Fitting a nanobody to a DUF2493 protein from Chloracidobacterium

How do you cover a surface where nonpolar and charged side chains sit side by side? That is the problem on this DUF2493 domain-containing protein from Chloracidobacterium sp., where a tryptophan, an alanine and several valines lie among arginines, a glutamate and polar amides. Burying nonpolar surface generally pays, while stripping water from a charge has a cost.

The target sequence is: MKMMISGSRTIDSYELLDTAVTESGWEPTEILSGGASGVDTLAEQYAEQHGLPVTVFRPNWALHKRGAGHRRNEEMVIACDVLVALWDGNSRGTAQAVEFARRQGKDVYVKVARP

The starting nanobody (VHH) is: EVQLVESGGGLVQAGGSLRLSCVASGITSLSPIAAWYRQPPGNERDWVATIISDMTYYADSVKGRFTVSRDNAKNTLYLQMNSLEPEDTATYYCWDILLGIWGQGTLVTVSS

Predicted starting complex, target first:
């Protein structure tokens, strides 16, 4: 089971991420990370601590310029089986990824972490 | 010009119900990602509810009492508010997350 873990850049709690994965009820066998700061870094730490392989999806800035992060997130959604999102209630990028995952028929768990 | 207009606010007795509407103009449809916020008198604007495509999320203080929904044919976002309490008194705003625009707000007053 390939789990995409994504979230707002303002979230920096590993404990919150660990709780979100547990609450999802899914047992990941691989983690997909966007390679950015924040939740992406915590997702890579989660994979390391649990002995899981991680695949890092980096934006193609040369090809997509400003839209590279959005395109990278779409690639991750297509590749994943499930999405766990840590969302501050405000981040557009996280909300867009969640919306796209639902349109692709993926199961999504959102942990809302209000400031 | 793109505009969001809230309506349906007013004075209601505690325990009552109201349905707020948010209509978008200047565009063909609201974004699939929209939210309701509220600002109690003298306080900051607080998150109330969000709709993302077919998924809904609620603040703990309103869960089970409020329902967010969307009617795409009418280009309208709704907030159904049941079992209203005096602490629900606030100006309610709709927020289109993708467009980054707010409505002007509609005042809800809940009396004891």
């Amino acid at each position: 089971m390939k789990m995409m873990i994504s979230g707002s850049r303002t979230i920096d709690s590993y404990e919150l991420l660990d709780t979100a994965v547990t609450e999802s009820g899914w047992e990941p066998t691989e983690i997909l990370s966007g390679g950015a700061s924040g939740v992406d870094t915590l997702a890579e730490q989660y994979a390391e601590q649990h002995g899981l392989p991680v695949t890092v999806f980096r934006p193609n800035w040369a090809l997509h310029k400003r839209g590279a992060g959005h395109r990278r997130n779409e690639e991750m959604v297509i590749a994943c089986d499930v999405l766990v999102a840590l969302w501050d209630g405000n981040s557009r990028g996280t909300a867009q990824a969640v919306e796209f995952a639902r349109r692709q028929g993926k199961d999504v768990y959102v942990k809302v972490a209000r400031p | 010009e793109v505009q969001l207009v809230e309506s349906g606010g007013g004075l209601v007795q505690a325990g009552g119900s109201l349905r707020l509407s948010c209509v978008a103009s200047g565009i063909t449809s609201l974004s699939p990602i929209a939210a309701w916020y509220r600002q109690p008198p003298g306080n900051e604007r607080d998150w109330v509810a969000t709709i993302i495509s077919d998924m809904t999320y609620y603040a703990d203080s309103v869960k089970g009492r409020f329902t967010v929904s969307r009617d795409n044919a009418k280009n309208t976002l709704y907030l159904q508010m049941n079992s209203l309490e005096p602490e629900d008194t606030a100006t309610y705003y709709c927020w289109d997350i993708l467009l980054g625009i707010w409505g002007q707000g509609t005042l809800v007053t809940v009396s004891s």

Nothing here is measured in a lab: all structures and binding outcomes are computed predictions. Numbering runs sequentially along each chain, not by an antibody scheme. Each mutant is made from and compared with the best design so far, the template. The first template is the starting nanobody, which has no reliably modelled position on the target.

S53->Q + L99->Y, in the nanobody's CDR2 and CDR3, ranks worse than the template. Both side chains grow, but neither design is placed with confidence, so contacts cannot explain the drop. The template stays.

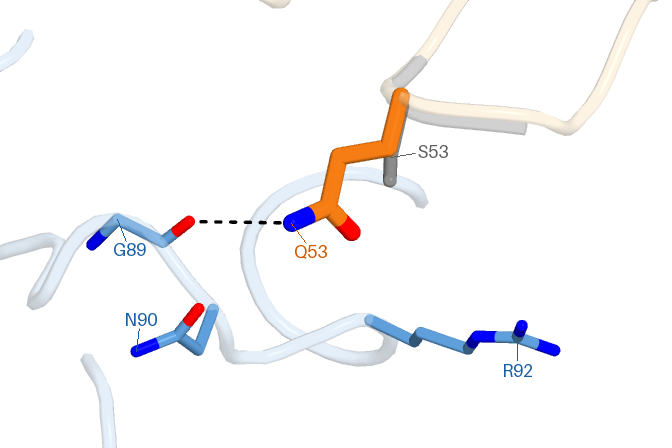
S53->Q near target G89, N90 and R92, with the old binder laid onto the new pose; in close-ups, old side chains are gray, new ones orange and target residues blue. In every panel, a dashed line is a polar contact in that particular model; a bond that most other predictions lack is treated as absent in the text.

S53->K + L98->Y is disfavored by the calculation. It adds a positive charge to CDR2 and an aromatic ring to CDR3, again without a dependable complex to interpret. Neither change is kept.

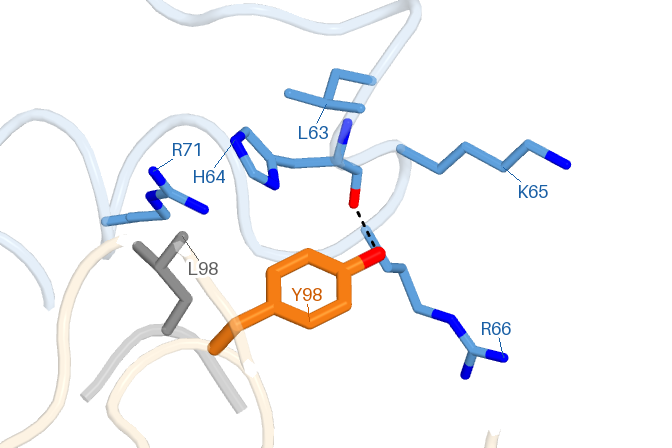
L98->Y near target H64, K65, R66 and R71, with the old binder laid onto the new pose.

D54->L + Y57->F ranks about level with the template. Removing a charge and a hydroxyl makes CDR2 more hydrophobic, but the binding geometry remains uncertain and the starting sequence stays in use.

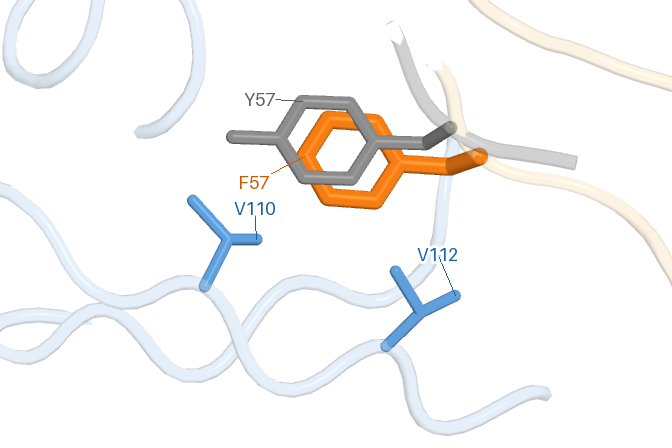
Y57->F beside target V110 and V112.

M55->L + G100->D is predicted to strengthen binding, and the model now settles on a pose. In CDR2, L55 rests against target R102, whose long hydrocarbon stem can accommodate a leucine. In CDR3, D100 forms a salt bridge with target R92, which glycine cannot do. Either contact could help fix the orientation, and their effects are not separated. This mutant becomes the template.

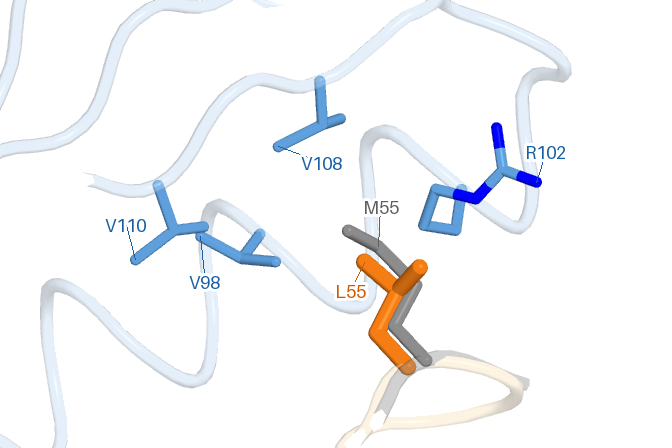
M55->L among target V98, R102, V108 and V110.

P32->N + I33->L + S53->V ranks better. In CDR1, proline 32 simply lies against target E99, whereas asparagine also hydrogen bonds to it. L33 keeps the isoleucine's contacts with target A95 and Q96 but not E99. In CDR2, serine 53 only grazes target E99 and R102, while valine packs against both. The added hydrogen bond and the fuller cover of this helix are both plausible contributors, and all three changes carry forward.

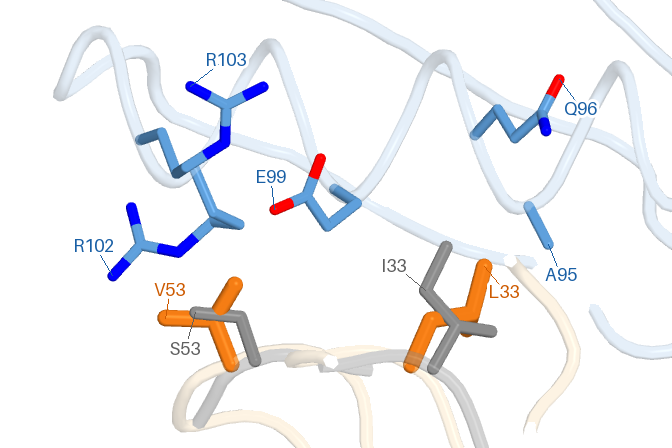
I33->L and S53->V along target A95, Q96, E99, R102 and R103.

With L33->N + I97->L, predicted affinity is much lower. In the template, L33 covers target A95 and Q96, and I97 in CDR3 lies against target R92 while making a backbone hydrogen bond to it. The mutant has no trustworthy pose. A polar amide may suit position 33 poorly, or the altered branching at 97 may disturb the loop. The template is retained.

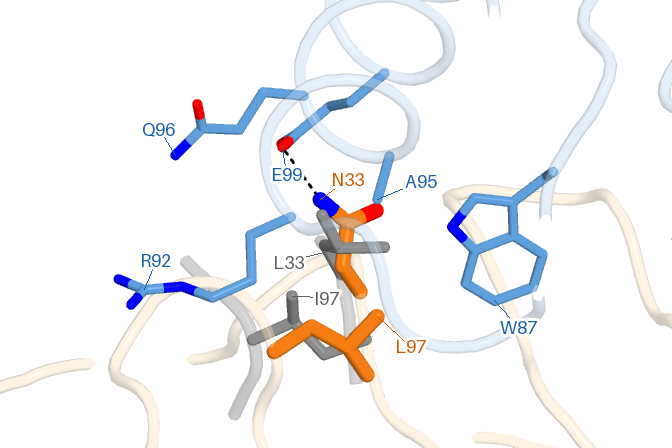
L33->N and I97->L with target W87, R92, A95, Q96 and E99.

T28->P + S29->E + I52->F ranks far worse and is dropped. T28 and S29 in CDR1 have no lasting contact with the target, while I52 in CDR2 sits against target V98 and E99. With a proline, a charge and a ring arriving together, and no reliable placement afterward, the loss cannot be assigned to one change.

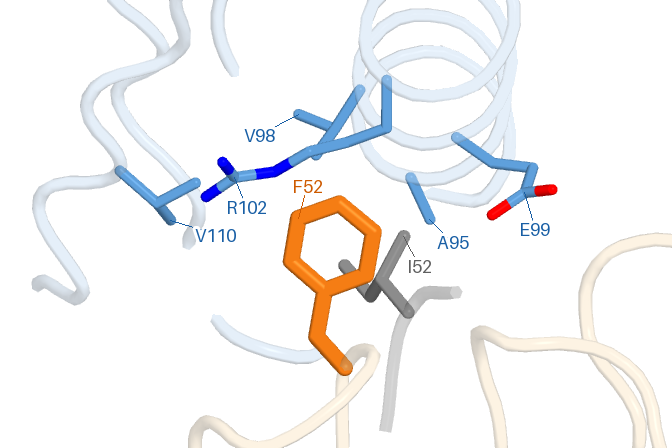
I52->F with target A95, V98, E99, R102 and V110.

T50->M + I97->T is computed to be strongly unfavorable. The template's T50, in CDR2, touches target W87, and its I97 lies along target R92, but the mutant's pose is uncertain. Methionine may crowd the tryptophan, or threonine may offer too little nonpolar surface to the arginine's stem. Neither is adopted.

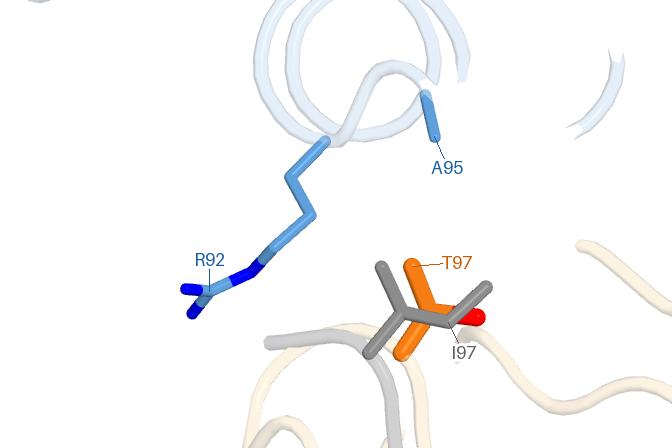
I97->T beside target R92 and A95.

L33->W + L98->G is predicted to weaken binding greatly. The template's L33 meets target A95 and Q96, while its L98 packs against Q96 and makes a backbone hydrogen bond to target R92. The model cannot place the mutant reliably. Excess bulk in CDR1 and a looser CDR3 are both possible causes, and the leucines stay.

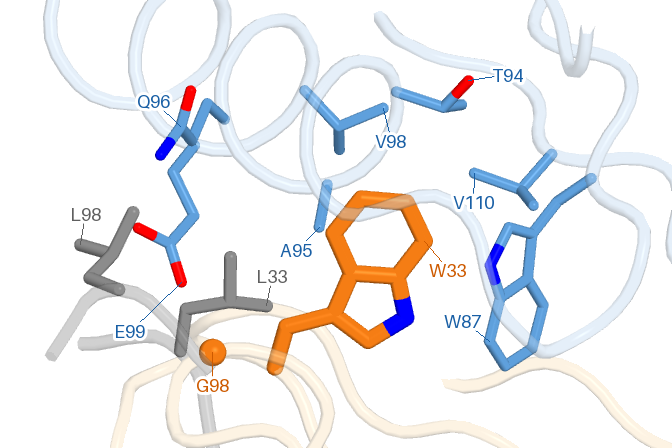
L33->W and L98->G with target W87, A95, Q96, V98 and E99.

I52->F + Y57->L ranks far better and becomes the template. Where isoleucine 52 touches target V98 and E99, phenylalanine reaches target W87, A95 and V98, spanning nonpolar residues from a strand and a helix. Leucine 57 keeps the tyrosine's contact with target V110 and gives up V112, and the nanobody's N32 loses its hydrogen bond to target E99. Better filling of the hydrophobic patch is a likely explanation, though the changes are not isolated. Since F52 also appears in the poorly ranked mutant with P28 and E29, the accompanying changes evidently matter.

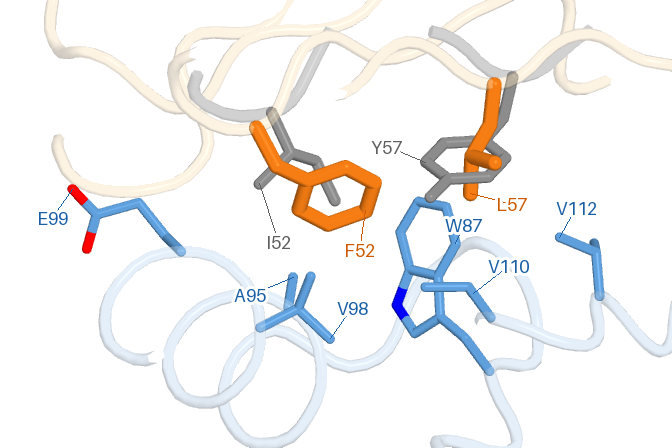
I52->F and Y57->L with target W87, A95, V98, E99, V110 and V112.

The calculation strongly disfavors T50->F + L98->E. F50 touches target V112 as well as W87, but E98 loses the leucine's backbone hydrogen bond to target R92 and hardly reaches Q96. Although N32 regains its bond to target E99, the nanobody loses the Y37 hydrogen bond to target N90, W47 packing against target W87, and F52 packing against target A95. The new ring may be displacing its neighbors, so one residue's extra contact need not improve the whole interface. The template stands.

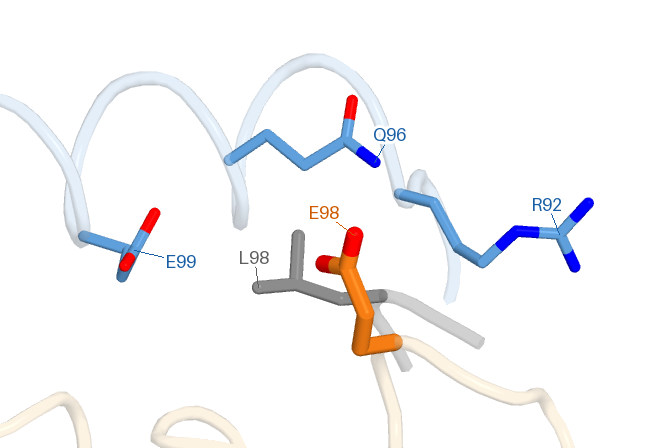
L98->E near target R92, Q96 and E99.

For F52->I + V53->S, which restores two starting residues, predicted affinity is far lower. I52 touches target A95, V98 and E99 but misses W87. S53 only brushes target R102, where valine covers E99, R102 and R103. L57 picks up target W87 and the N32 hydrogen bond returns, without making up the loss. This supports keeping F52 and V53 as a pair, but does not show which matters more.

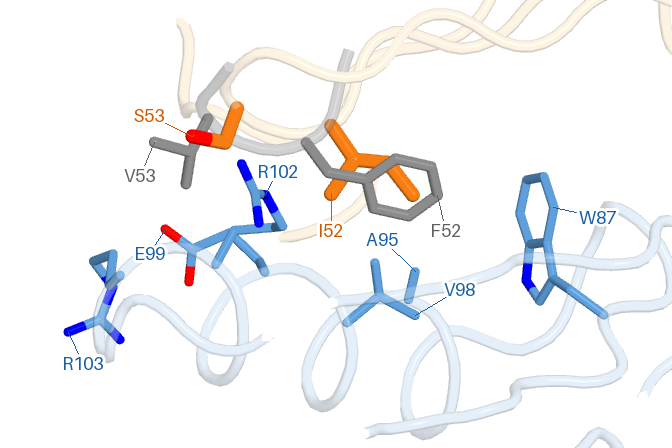
F52->I and V53->S with target W87, A95, V98, E99, R102 and R103.

L33->I + L98->E ranks worse and is set aside. Isoleucine 33 touches the same target residues as leucine: A95, Q96 and E99. E98 keeps the backbone hydrogen bond to target R92, but loses the packing against Q96 and brings a negative charge close to target E99. Repulsion is a reasonable suspect. The nanobody also gains the N32 hydrogen bond and contact between I97 and target W87, apparently too little to compensate.

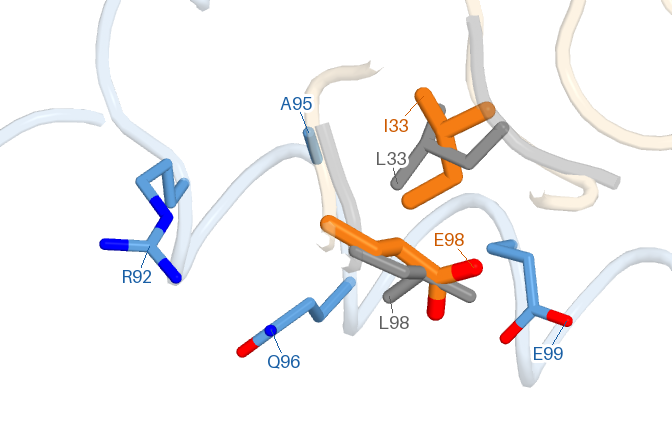
L33->I and L98->E with target R92, A95, Q96 and E99.

T28->P + A34->T is favored by the calculation and carries forward. Neither CDR1 position holds a steady contact with the target, before or after. Elsewhere, the nanobody's L98 gains packing against target E99, and Y37 loses its hydrogen bond to target N90. An indirect effect on loop shape is possible, but the contacts do not clearly explain the gain.

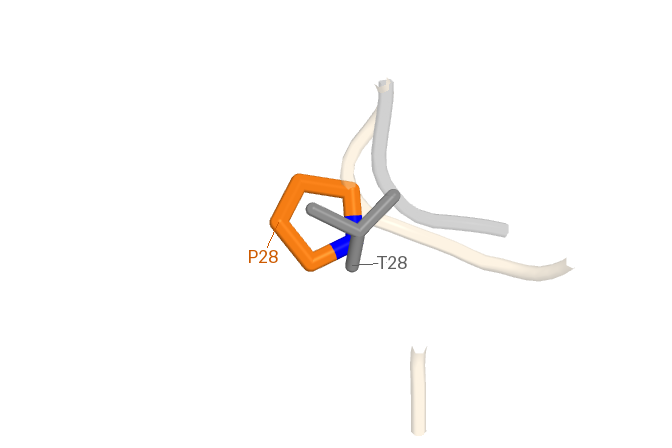
T28->P, with no target residue close enough to be drawn.

F52->D + D54->W is computed to be highly unfavorable, and no dependable pose remains. It removes both the ring that covers target W87, A95 and V98 and the salt bridge from the nanobody's D54 to target R102. In the template's geometry, a carboxylate would face nonpolar surface and the arginine would lose its charged partner, so either change could be costly. Both are discarded.

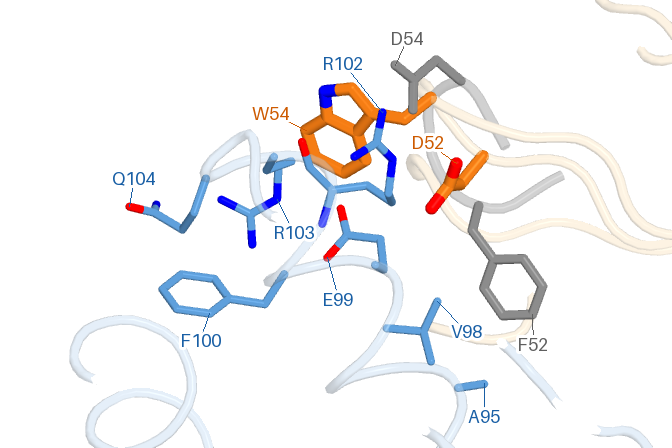
F52->D and D54->W laid onto the template's pose, near target A95, V98, E99, R102 and R103.

N32->D + L33->I + L98->G is predicted to weaken binding. N32 only skims target E99 and R103, whereas aspartate forms a salt bridge with R103 but also presses against the like-charged E99. I33 keeps the leucine's partners. G98 retains the backbone hydrogen bond to target R92 but has no side chain to cover Q96 and E99. Other contacts rearrange: Y37 and W95 gain target N90, I97 trades target A95 for W87, and V53 loses target R103. Repulsion and lost packing may outweigh the new salt bridge, and the template stays.

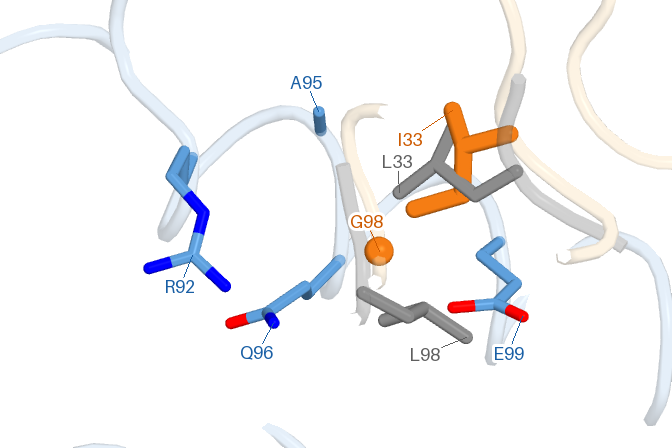
L33->I and L98->G with target R92, A95, Q96 and E99.

L98->E + D100->R ranks far worse and is not kept. The template's L98 covers target Q96 and E99, and its D100 both packs against and forms a salt bridge with target R92. The mutant cannot be placed confidently, but in the old pose it would set glutamate near glutamate and arginine near arginine, a likely source of the penalty.

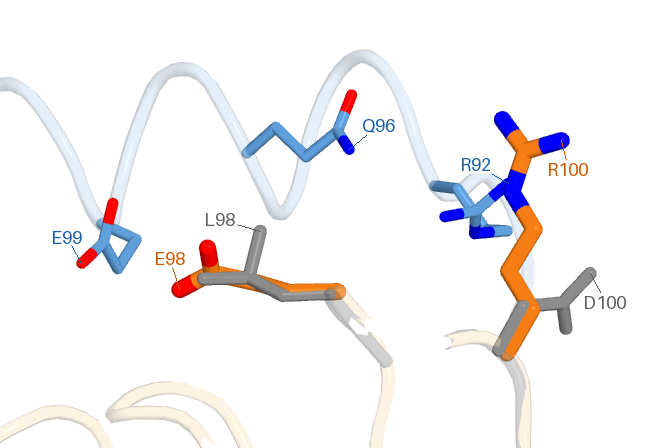
L98->E and D100->R laid onto the template's pose, near target R92, Q96 and E99.

With L33->A + V53->Y, predicted affinity is much lower. Alanine scarcely reaches target A95, where leucine covers A95, Q96 and E99. Tyrosine hydrogen bonds to target E99 and touches R102, but lacks the valine's contact with R103. The whole pose shifts: the nanobody's W47 leaves target W87 and gains R114, D46 loses its salt bridge to target R114, Y37 bonds to target N90 instead of the G89 backbone, and L55 gains target V110. Shrinking one side chain while enlarging another may tip the nanobody on the helix. The template is unchanged.

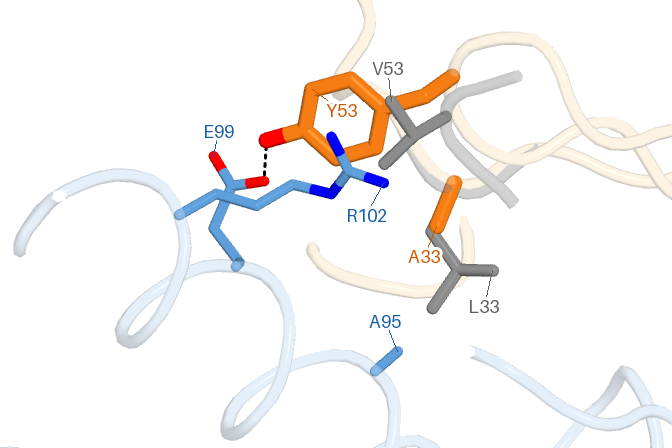
V53->Y and L33->A near target A95, E99 and R102, with the old binder laid onto the new pose.

The best design overall carries T28->P + P32->N + I33->L + A34->T + I52->F + S53->V + M55->L + Y57->L + G100->D. It ranks far better than the start, and its interface is predicted with confidence.

Its sequence is: EVQLVESGGGLVQAGGSLRLSCVASGIPSLSNLTAWYRQPPGNERDWVATIFVDLTLYADSVKGRFTVSRDNAKNTLYLQMNSLEPEDTATYYCWDILLDIWGQGTLVTVSS

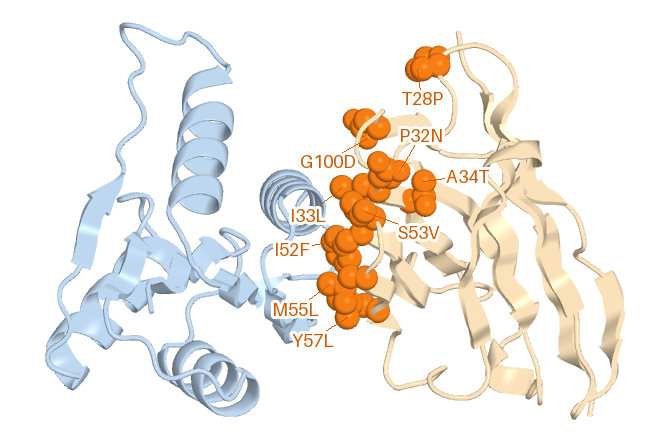
The final complex, with the target pale blue, the nanobody pale orange and side chains that differ from the start as orange spheres.

For this target, the predictions favor a hydrophobic center with acidic residues facing the surrounding arginines. In the center, an aromatic F52 spans target W87, A95 and V98, supported by a small T50 against target W87 and an aliphatic L57 against target V110. Along the helix, they favor medium-sized aliphatic side chains: L33, V53, L55, I97 and L98, the last two also making backbone hydrogen bonds to target R92. At the edges, D54 pairs with target R102 and D100 with target R92, which the nanobody's W95 also touches. The framework contributes too, though it is never varied: W47 lies against target W87 and V112, Y37 bonds to the backbone of target G89, and D46 pairs with target R114.

Because changes always arrive in groups, single-position preferences remain inferences. The predictions disfavor mutants with an acid at nanobody position 32 or 98, near target E99, an acid at 52, or an arginine at 100. They also disfavor those with extra bulk at 50, a tiny, polar or very large residue at 33, a replacement for I97, or glycine at 98. Preserving nonpolar packing generally ranks better here than trading it for another hydrogen bond.